Mutations in an antibody Fv against a DUF1659 domain-containing protein

Target, a DUF1659 domain-containing protein from Bacillota: MAVTATPSDSRLQMKFQTGFDENGNPVVKTKTLNGVKSAAGNQDLYDIAQGLAGLQVHNLVTIRRIDEVELTESI

Starting Fv, with heavy (H:) and light (L:) chains each numbered sequentially: VH: EVHLVESGGGLVQPGRSLRLSCAASGFTSSPSLYHWVRQAPGKGLEWVSDIYTGLDTTGYADSVKGRFTVSRDNAKNSLYLQMNSLRGEDTAIYYCAKTKLGNTYGRYYEKDVWGQGTTVTVSS VL: DIQMTQSPILLSASVGDRVTITCRASQSIGYALNWYQQRTNGSPRLLIYAASNLQSGVPSRFSGSGSGTDFTLTINSLQPDDEADYYCQQSDDLQIRTFGAGTRLEIK

Predicted starting complex, target first:
């Protein structure tokens, strides 16, 4: 018995710092691009995230790629 | 410098299909954000769709969702808008536009680039 | 979807005037607002991005301000070439980029 992993679309999750709270802690906003092709390269995701941060005039705190796969029995 | 040229417009009957092309010259391989924006005669701008190249991530306006599909052919440096089930309200000039996404290290923000548009008329 | 409301729809002014155009978003969009200019028979061009940043090549008499839901485009010392339609556009939703209905600026 063999198992096949079938990728679903990926997501690009970005956390942007939009300011500071009254205690001086960063305030962040999460934005996610859905429907990213699973074969997309990490460099392209990183470059898009950095470019979007530039257009928003905000600093990126984190950039995450979220992948999903379905495991099924191979035939 | 990037130049965008739209083509494929014309007169078409309701219910039919049409494919618009956006040819880019001076194109870079960097991921970018492309848009289709339309303008009905005498009306304002209406955003139609986006595509993030490299990611193939897309977005569509509700008015066209399910009928229009944006795609890219990297080999031809071209963007396409497949328009199915056309209606009279789809009559417009269709613009292709590009937003170059800079990075925070270099902070490059190129001028927004728009084509001259291609006209689609949906009429009996 | 985020709705964008522009006012006024039509603005008439003279060379040298200071004019303002406003744009209101149906929900907070932070600073994610662009302003575009479209002259008669021309393609749109970007004037302002991220609410207040001048695009390269845009004269300094154009300025943008605001955040959250309320935004303003200001043209100081109006010139004849400024006769155009002006549109705001939200870019907070990274996969849907809604335009306002536009403001026509006429020079007397």
């Amino acid at each position: 018995m063999a198992v096949t992993a079938t990728p679903s679309d990926s997501r690009l999750q970005m956390k942007f710092q939009t300011g500071f709270d009254e205690n001086g802690n960063p305030v962040v906003k999460t934005k996610t691009l859905n429907g990213v092709k699973s074969a997309a390269g990490n460099q392209d995701l990183y470059d898009i995230a950095q470019g979007l941060a530039g257009l928003q005039v905000h600093n990126l705190v984190t950039i995450r790629r979220i992948d999903e796969v379905e495991l099924t029995e191979s035939i | 410098e990037v130049h965008l040229v739209e083509s494929g417009g014309g007169l078409v009957q309701p219910g039919r299909s049409l494919r618009l092309s956006c040819a880019a010259s001076g194109f870079t391989s960097s991921p970018s954000l492309y848009h289709w924006v339309r303008q009905a005669p005498g009306k304002g701008l209406e955003w139609v769709s986006d595509i993030y190249t490299g990611l193939d991530t897309t977005g569509y306006a509700d008015s066209v969702k399910g009928r229009f599909t944006v795609s890219r052919d990297n080999a031809k440096n071209s963007l396409y808008l497949q328009m199915n089930s056309l209606r009279g309200e789809d009559t417009a000039i269709y613009y292709c536009a590009k937003t170059k996404l800079g990075n925070t290290y270099g902070r490059y923000y190129e001028k927004d680039v728009w084509g001259q548009g291609t006209t689609v008329t949906v009429s009996s | 979807d985020i709705q964008m409301t522009q006012s006024p729809i039509l603005l008439s002014a003279s060379v040298g005037d200071r004019v303002t155009i406003t744009c209101r978003a149906s929900q907070s969009i932070g600073y994610a607002l662009n302003w575009y200019q479209q002259r008669t028979n021309g393609s749109p061009r970007l004037l302002i991005y991220a609410a207040s940043n001048l695009q390269s090549g845009v004269p300094s008499r154009f300025s943008g301000s605001g955040s959250g839901t309320d935004f303003t485009l200001t043209i100081n010392s109006l010139q004849p070439d400024d006769e155009a339609d002006y549109y705001c556009q939200q870019s907070d939703d990274l996969q849907i980029r809604t335009f306002g209905a536009g403001t026509r600026l006429e020079i007397k």

All structures and binding effects described here, however plausible, were computed and not measured.

1. H:Glu110 to Ile, L:Gly30 to Asp and L:Asn53 to Arg gave a better predicted binder than the starting design, and all three were kept. None of the old residues had engaged the target firmly. In CDR-H3, H:Ile110 now lay against helical target Leu55, a more natural partner for a hydrocarbon than for a carboxylate. L:Asp30 in CDR-L1 hydrogen-bonded to target His58, while L:Arg53 in CDR-L2 bonded to the backbone of target Gln56 and rested on target Val57. Their separate contributions could not be told apart.

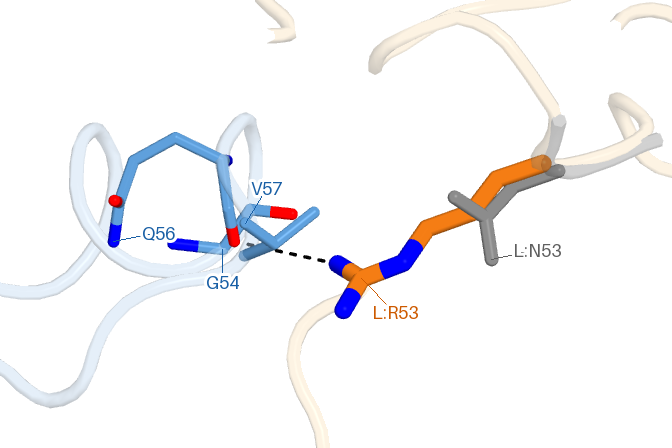
L:Asn53 to Arg near target Gly54, Gln56 and Val57, with the old side chain gray, the new one orange and the target blue. Here and below, any dashes link polar atoms that lie close in one sampled model; the text goes by what most predictions agree on, which may be fewer bonds.

2. With H:Pro31 to Phe, L:Asp30 to Phe and L:Gln95 to Asp, the predicted effect was strongly negative relative to the best design so far. H:Pro31 in CDR-H1 had sat against target Asp47 and Ile48, and the two light-chain residues had hydrogen-bonded to target His58 and the target Asn34 backbone. The mutant could not be placed reliably, so crowding by the rings and loss of those bonds were only possible explanations.

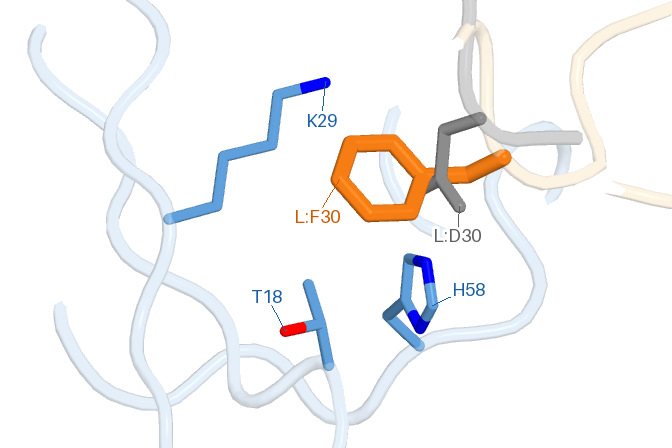
L:Asp30 to Phe beside target Thr18, Lys29 and His58.

3. H:Asp56 to Ile, L:Tyr31 to Ile and L:Ala50 to Trp made a much poorer predicted binder. The mutations removed the acid paired with target Lys37, replaced a ring resting on target Val57, and added bulk where alanine had grazed target residues 55 to 57. No trustworthy complex emerged to show which mattered.

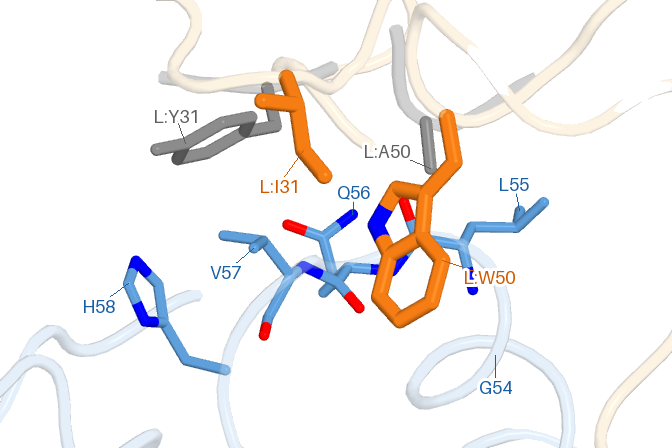
L:Ala50 to Trp and L:Tyr31 to Ile along target Gly54 through His58.

4. The predicted effect of H:Pro31 to Tyr, H:Thr57 to Ser and L:Asp92 to Tyr was strongly negative. L:Asp92 in CDR-L3 had formed salt bridges with target Lys29 and Lys31, which tyrosine cannot do. Serine also offered less surface to target Leu33, and a large ring replaced the proline beside target Ile48. Any of these may have contributed, but the mutant's binding geometry was uncertain.

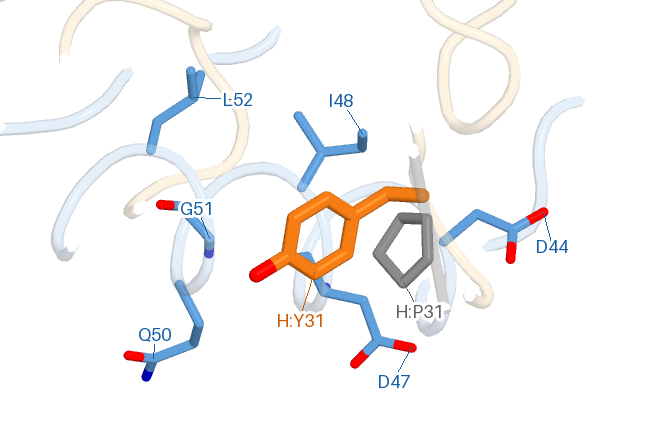
H:Pro31 to Tyr, laid onto the earlier design's pose, near target Asp44, Asp47 and Ile48.

5. The mutant carrying H:Asp56 to Asn, H:Leu101 to Trp and L:Gln95 to Thr was a poorer predicted binder. Tryptophan kept leucine's contacts with target Gly51 and Leu55, exchanged target Leu52 for Ile48, and bonded to the target Asp47 backbone. However, asparagine lost the salt bridge to target Lys37, threonine lost the backbone bond to target Asn34, and L:Asp92 parted from target Lys29. The losses apparently outweighed the gains.

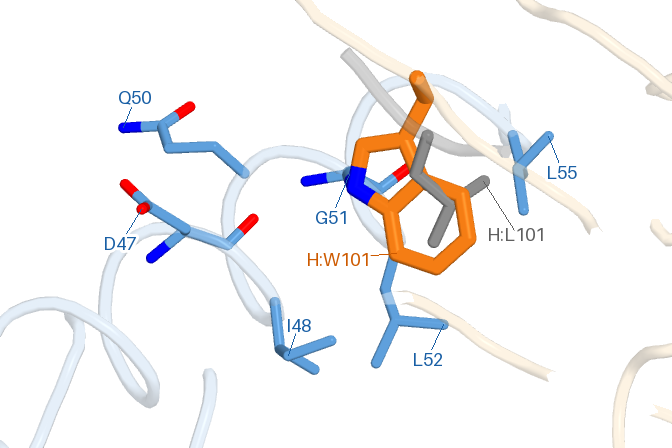
H:Leu101 to Trp with target Asp47, Ile48, Gly51 and Leu55.

6. H:Pro31 to Tyr, L:Tyr49 to Leu and L:Arg53 to Asn had a negative predicted effect. The new tyrosine hydrogen-bonded to target Asp44 and Asp47, but framework residue L:Leu49 hardly reached target Leu55, and L:Asn53 gave up arginine's hold on target Gln56 and Val57. Elsewhere, H:Leu55 lost its contact with target Val36 and its backbone bond to target Lys37. New hydrogen bonds at one spot seemingly could not offset a looser fit at others.

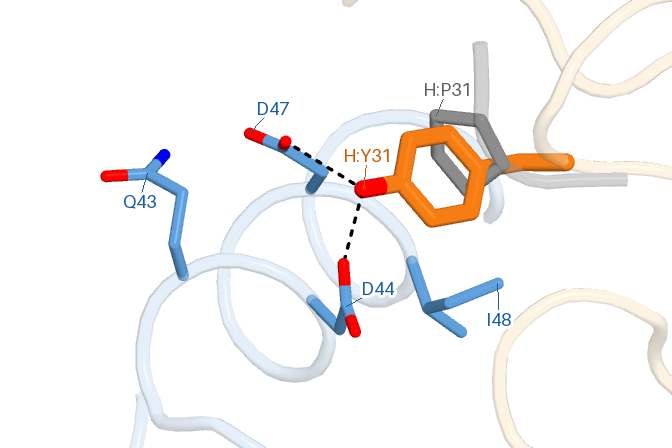
H:Pro31 to Tyr beside target Gln43, Asp44, Asp47 and Ile48.

7. H:Tyr52 to Trp, on its own, produced a much poorer predicted binder. Both rings at this CDR-H2 position lay against the hydrophobic patch of target Leu33, Ile48 and Leu52, and the only contact lost was between L:Arg53 and target Val57. The contacts did not explain so large a drop, though the bigger indole may have fitted the patch less well.

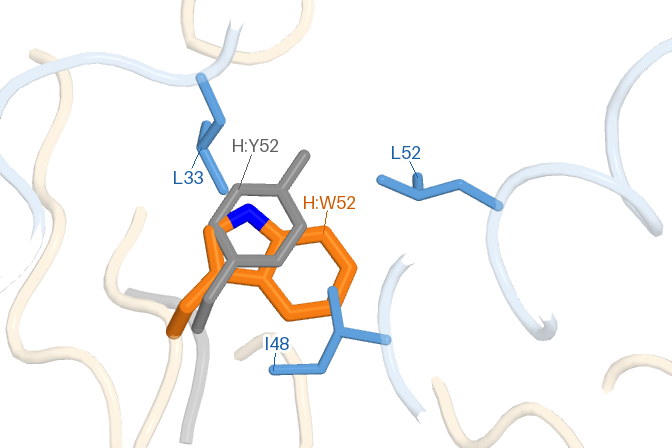
H:Tyr52 to Trp with target Leu33, Ile48 and Leu52.

8. For H:Leu55 to Asn, L:Tyr49 to Ala and L:Arg53 to Thr, the predicted effect was strongly negative. H:Leu55 in CDR-H2 had nestled among target Val36, Asp44, Leu45 and Ile48, a largely nonpolar site probably ill suited to an amide. The other mutations shortened side chains that had reached target Leu55, Gln56 and Val57. The mutant had no dependable placement, leaving its contacts unknown.

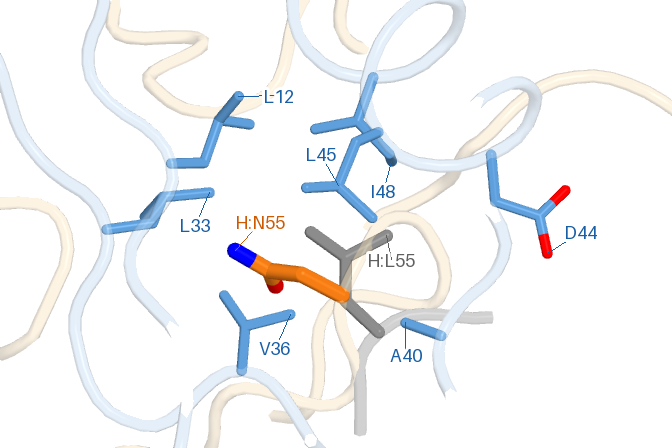
H:Leu55 to Asn, laid onto the earlier design's pose, among target Val36, Asp44, Leu45 and Ile48.

9. L:Ala32 to Asp, on its own, had a positive predicted effect and was carried forward. This CDR-L1 alanine had made no lasting contact, whereas aspartate formed a salt bridge with Lys31 on a target strand. The gain belonged to this mutation alone, most likely because it brought another negative charge to the target's lysine pair without sacrificing an existing contact.

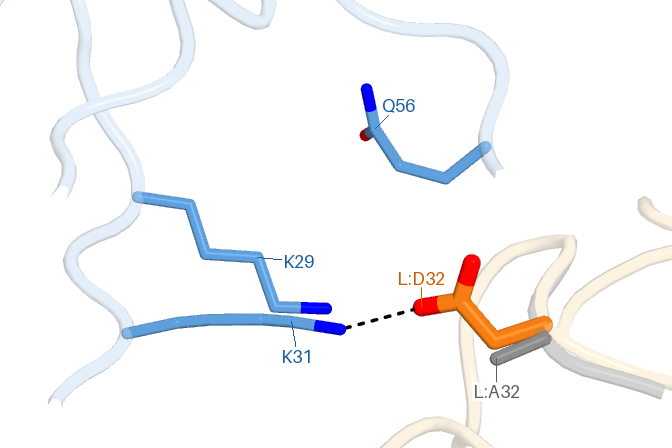
L:Ala32 to Asp near target Lys29, Lys31 and Gln56.

10. H:Asp56 to Ser, H:Ile110 to Glu and L:Gln95 to Asp yielded a much poorer predicted binder than mutant 9, the best design so far. Serine still touched target Lys37 but without a salt bridge, and glutamate abandoned target Leu55. L:Asp95 hydrogen-bonded to target Asn34 but lacked glutamine's backbone bond there and its contact with target Leu33. The L:Asp30 salt bridge to target Lys29 and the L:Asp92 backbone bond to target Lys31 also disappeared, suggesting that losses accumulated across the interface.

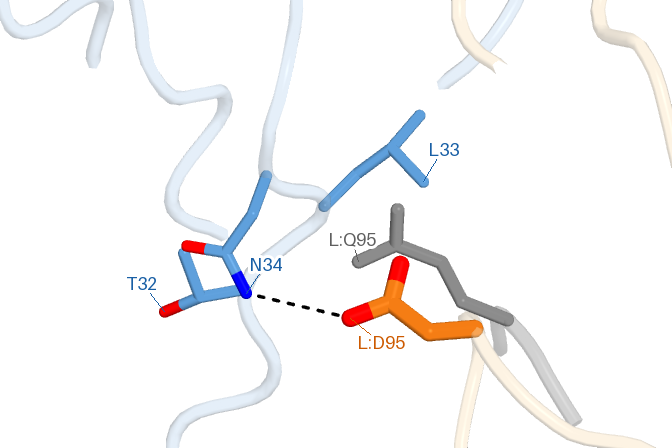
L:Gln95 to Asp beside target Thr32, Leu33 and Asn34.

11. Combining H:Tyr52 to Leu, H:Leu55 to Tyr and L:Tyr49 to Lys had a strongly negative predicted effect. The two heavy-chain residues had jointly covered the nonpolar surface around target Ile48, and L:Tyr49 had leaned on target Leu55. Exchanging ring and branched shapes may have spoiled the fit, as may putting a charge beside a leucine, but the modelled complex was too uncertain to say.

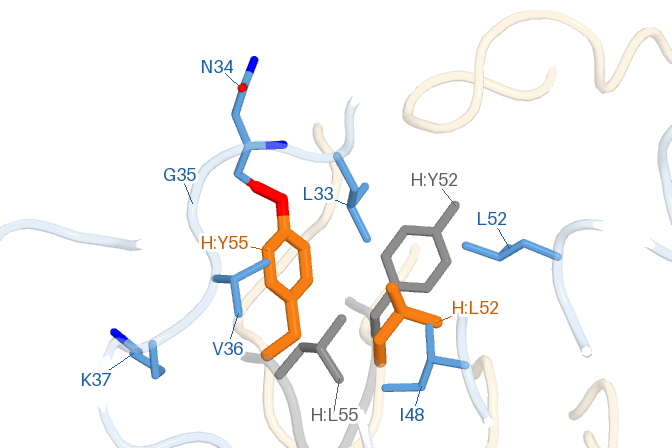
H:Leu55 to Tyr and H:Tyr52 to Leu with target Leu33, Val36, Ile48 and Leu52.

12. H:Asp56 to Tyr left predicted binding about the same, and the mutation was not kept. Tyrosine still lay against Lys37 in a target loop but could not form the salt bridge. Either that charge pair contributed little, or contact between the ring and the lysine made up for it.

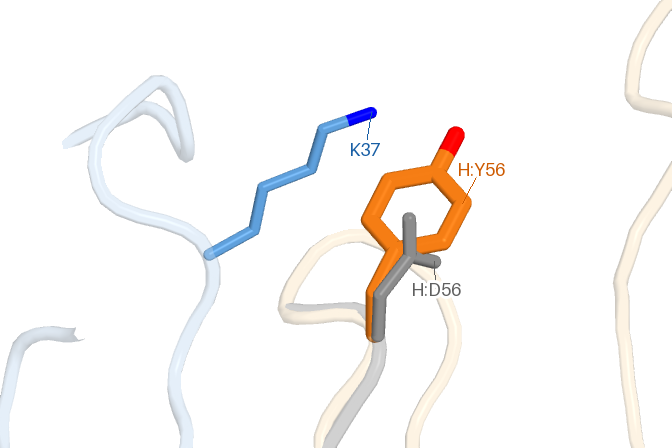
H:Asp56 to Tyr next to target Lys37.

13. H:Tyr52 to Arg, H:Asp56 to Ile and H:Tyr108 to Lys resulted in a much poorer predicted binder. A charged side chain replaced the ring on target Leu33, Ile48 and Leu52, and the partners of target Lys37 and Gln50 changed too. Arginine at a hydrophobic patch was a plausible cause, although it was not tested alone and no reliable structure was obtained.

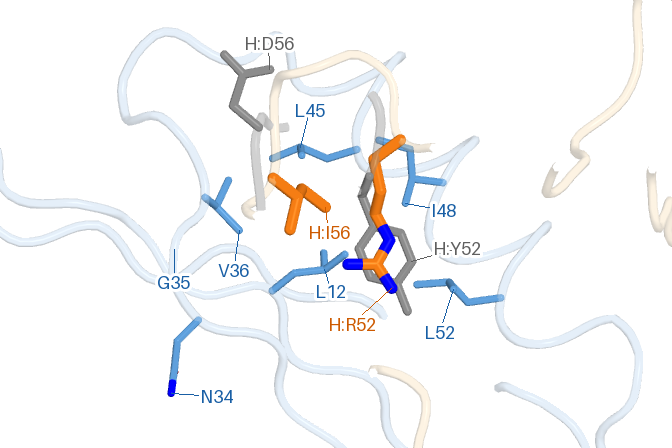
H:Asp56 to Ile and H:Tyr52 to Arg near target Val36, Leu45, Ile48 and Leu52.

14. After H:Thr53 to Asp, L:Asp30 to Ala and L:Asp32 to Glu, the predicted effect was negative. H:Asp53 only brushed target Ile48, as threonine had. Alanine lost both the salt bridge to target Lys29 and the hydrogen bond to target His58, while the longer L:Glu32 bonded to target Gln56 instead of Lys31. This suggested that the placement of the CDR-L1 acids mattered along with their charge.

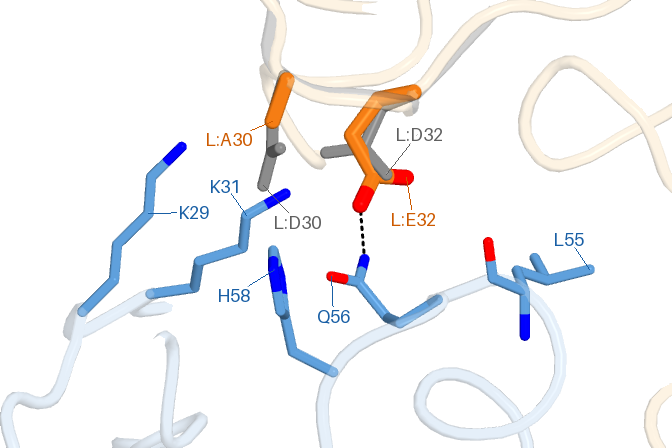
L:Asp32 to Glu and L:Asp30 to Ala with target Lys29, Lys31, Gln56 and His58.

15. H:Thr53 to Glu, H:Thr57 to Ala and H:Thr104 to Lys made a better predicted binder, which became the best design so far. H:Ala57 kept the contact with target Leu33 and added target Val36, perhaps because its smaller side chain let CDR-H2 settle closer. H:Glu53 still only skimmed target Ile48, and H:Lys104 came into faint contact with target Gln43 and Tyr46. H:Tyr108 and L:Arg53 gained contacts with target Gly54, while H:Leu101 and L:Leu94 left target Leu52. No single mutation could be credited.

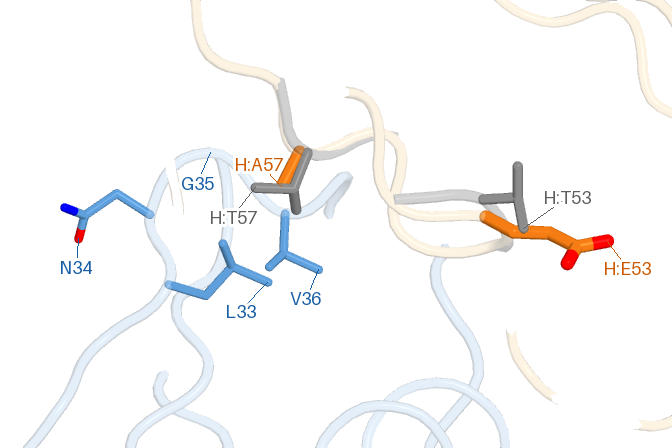
H:Thr57 to Ala and H:Thr53 to Glu with target Leu33 through Val36.

16. The predicted effect of H:Gly54 to Ile, H:Tyr105 to Asp and L:Ala50 to Trp was strongly negative. Where glycine and alanine had scarcely reached the target, isoleucine engaged target Lys37 and Asp44, and tryptophan covered target Leu55 through Val57 and added a hydrogen bond. H:Asp105, like the tyrosine, made no stable contact. Meanwhile H:Pro31, H:Tyr52 and H:Leu55 lost target Asp47, Ile48 and Asp44, respectively, so the added bulk may have pried the heavy chain away from the helix.

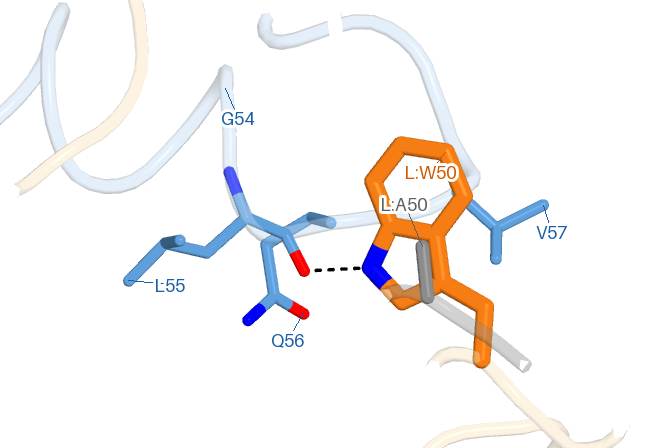
L:Ala50 to Trp along target Gly54 through Val57.

17. H:Asp56 to Gly, H:Tyr105 to Glu and H:Arg107 to Pro had a roughly neutral predicted effect and were not adopted. Glycine gave up the salt bridge to target Lys37, and neither CDR-H3 position held the target before or after. H:Ile110 lost target Leu55, but H:Lys111 took up contact with it, which may have compensated.

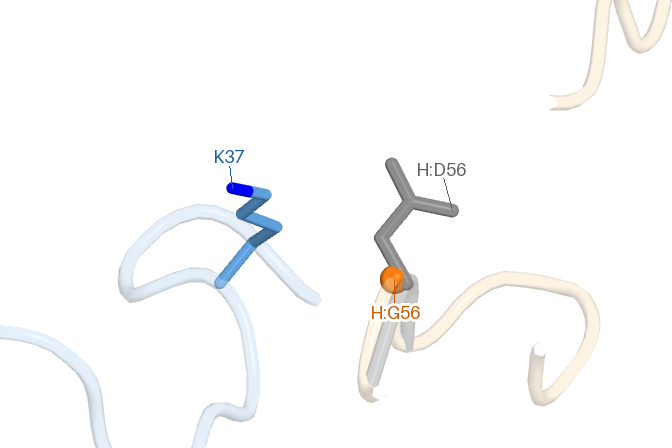
H:Asp56 to Gly beside target Lys37.

18. With H:Asp56 to Gly, H:Arg107 to Pro and H:Tyr109 to Leu, predicted binding was essentially unchanged, and the best design so far stood. The salt bridge to target Lys37 again appeared dispensable, and H:Pro107 stayed out of contact. H:Tyr109 had touched target Gly54 and Leu55 in the starting design but no longer did so consistently, so leucine presumably had little to disturb.

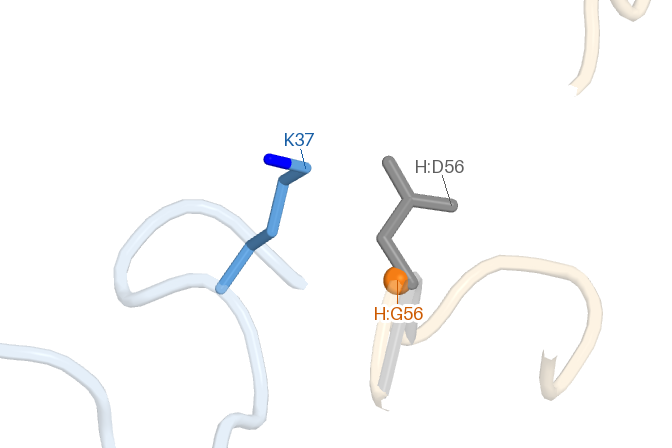
H:Asp56 to Gly shown with target Lys37.

The best design overall was mutant 15, a much better predicted binder than the starting Fv, with a confidently modelled interface. It carried H:Thr53 to Glu, H:Thr57 to Ala, H:Thr104 to Lys, H:Glu110 to Ile, L:Gly30 to Asp, L:Ala32 to Asp and L:Asn53 to Arg.

Final sequence: VH: EVHLVESGGGLVQPGRSLRLSCAASGFTSSPSLYHWVRQAPGKGLEWVSDIYEGLDATGYADSVKGRFTVSRDNAKNSLYLQMNSLRGEDTAIYYCAKTKLGNKYGRYYIKDVWGQGTTVTVSS VL: DIQMTQSPILLSASVGDRVTITCRASQSIDYDLNWYQQRTNGSPRLLIYAASRLQSGVPSRFSGSGSGTDFTLTINSLQPDDEADYYCQQSDDLQIRTFGAGTRLEIK

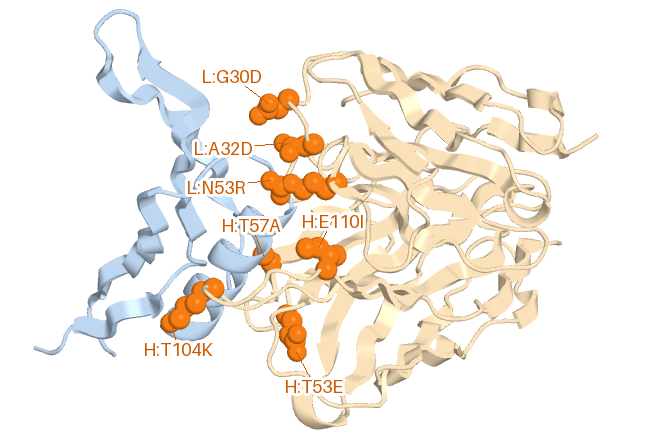
The whole final complex, with the target pale blue, the binder pale orange and the side chains that differ from the start as orange spheres.

Against this target, the predictions favored closely fitted, largely nonpolar side chains over target Leu33, Val36, Leu45, Ile48 and Leu52. H:Tyr52 and H:Leu55 were central, supported by compact H:Pro31 and H:Ala57 and by L:Leu94. Even tryptophan was a poor substitute for H:Tyr52. A second nonpolar group, H:Leu101, H:Ile110 and L:Tyr49, surrounded target Leu55.

The predictions also favored short acids facing target Lys29, Lys31 and His58, supplied by L:Asp30, L:Asp32 and L:Asp92, although only the benefit of L:Asp32 was isolated. Longer polar side chains suited the accessible target backbone, with L:Arg53 reaching target Gly54 and Gln56 and L:Gln95 reaching target Asn34. H:Asp56 tolerated tyrosine or glycine despite its salt bridge, and H:Tyr105, H:Arg107 and H:Tyr109 also appeared open to change.

The predictions disfavored mutants with large rings replacing H:Pro31 or L:Ala50, bulk replacing H:Gly54, polar or charged residues at the nonpolar contacts, or the light-chain acids removed. Those cautions rested on combined mutations, so they were less certain for any one position. Overall, predicted binding improved when new contacts left the core fit largely intact, and fell when they came at its expense.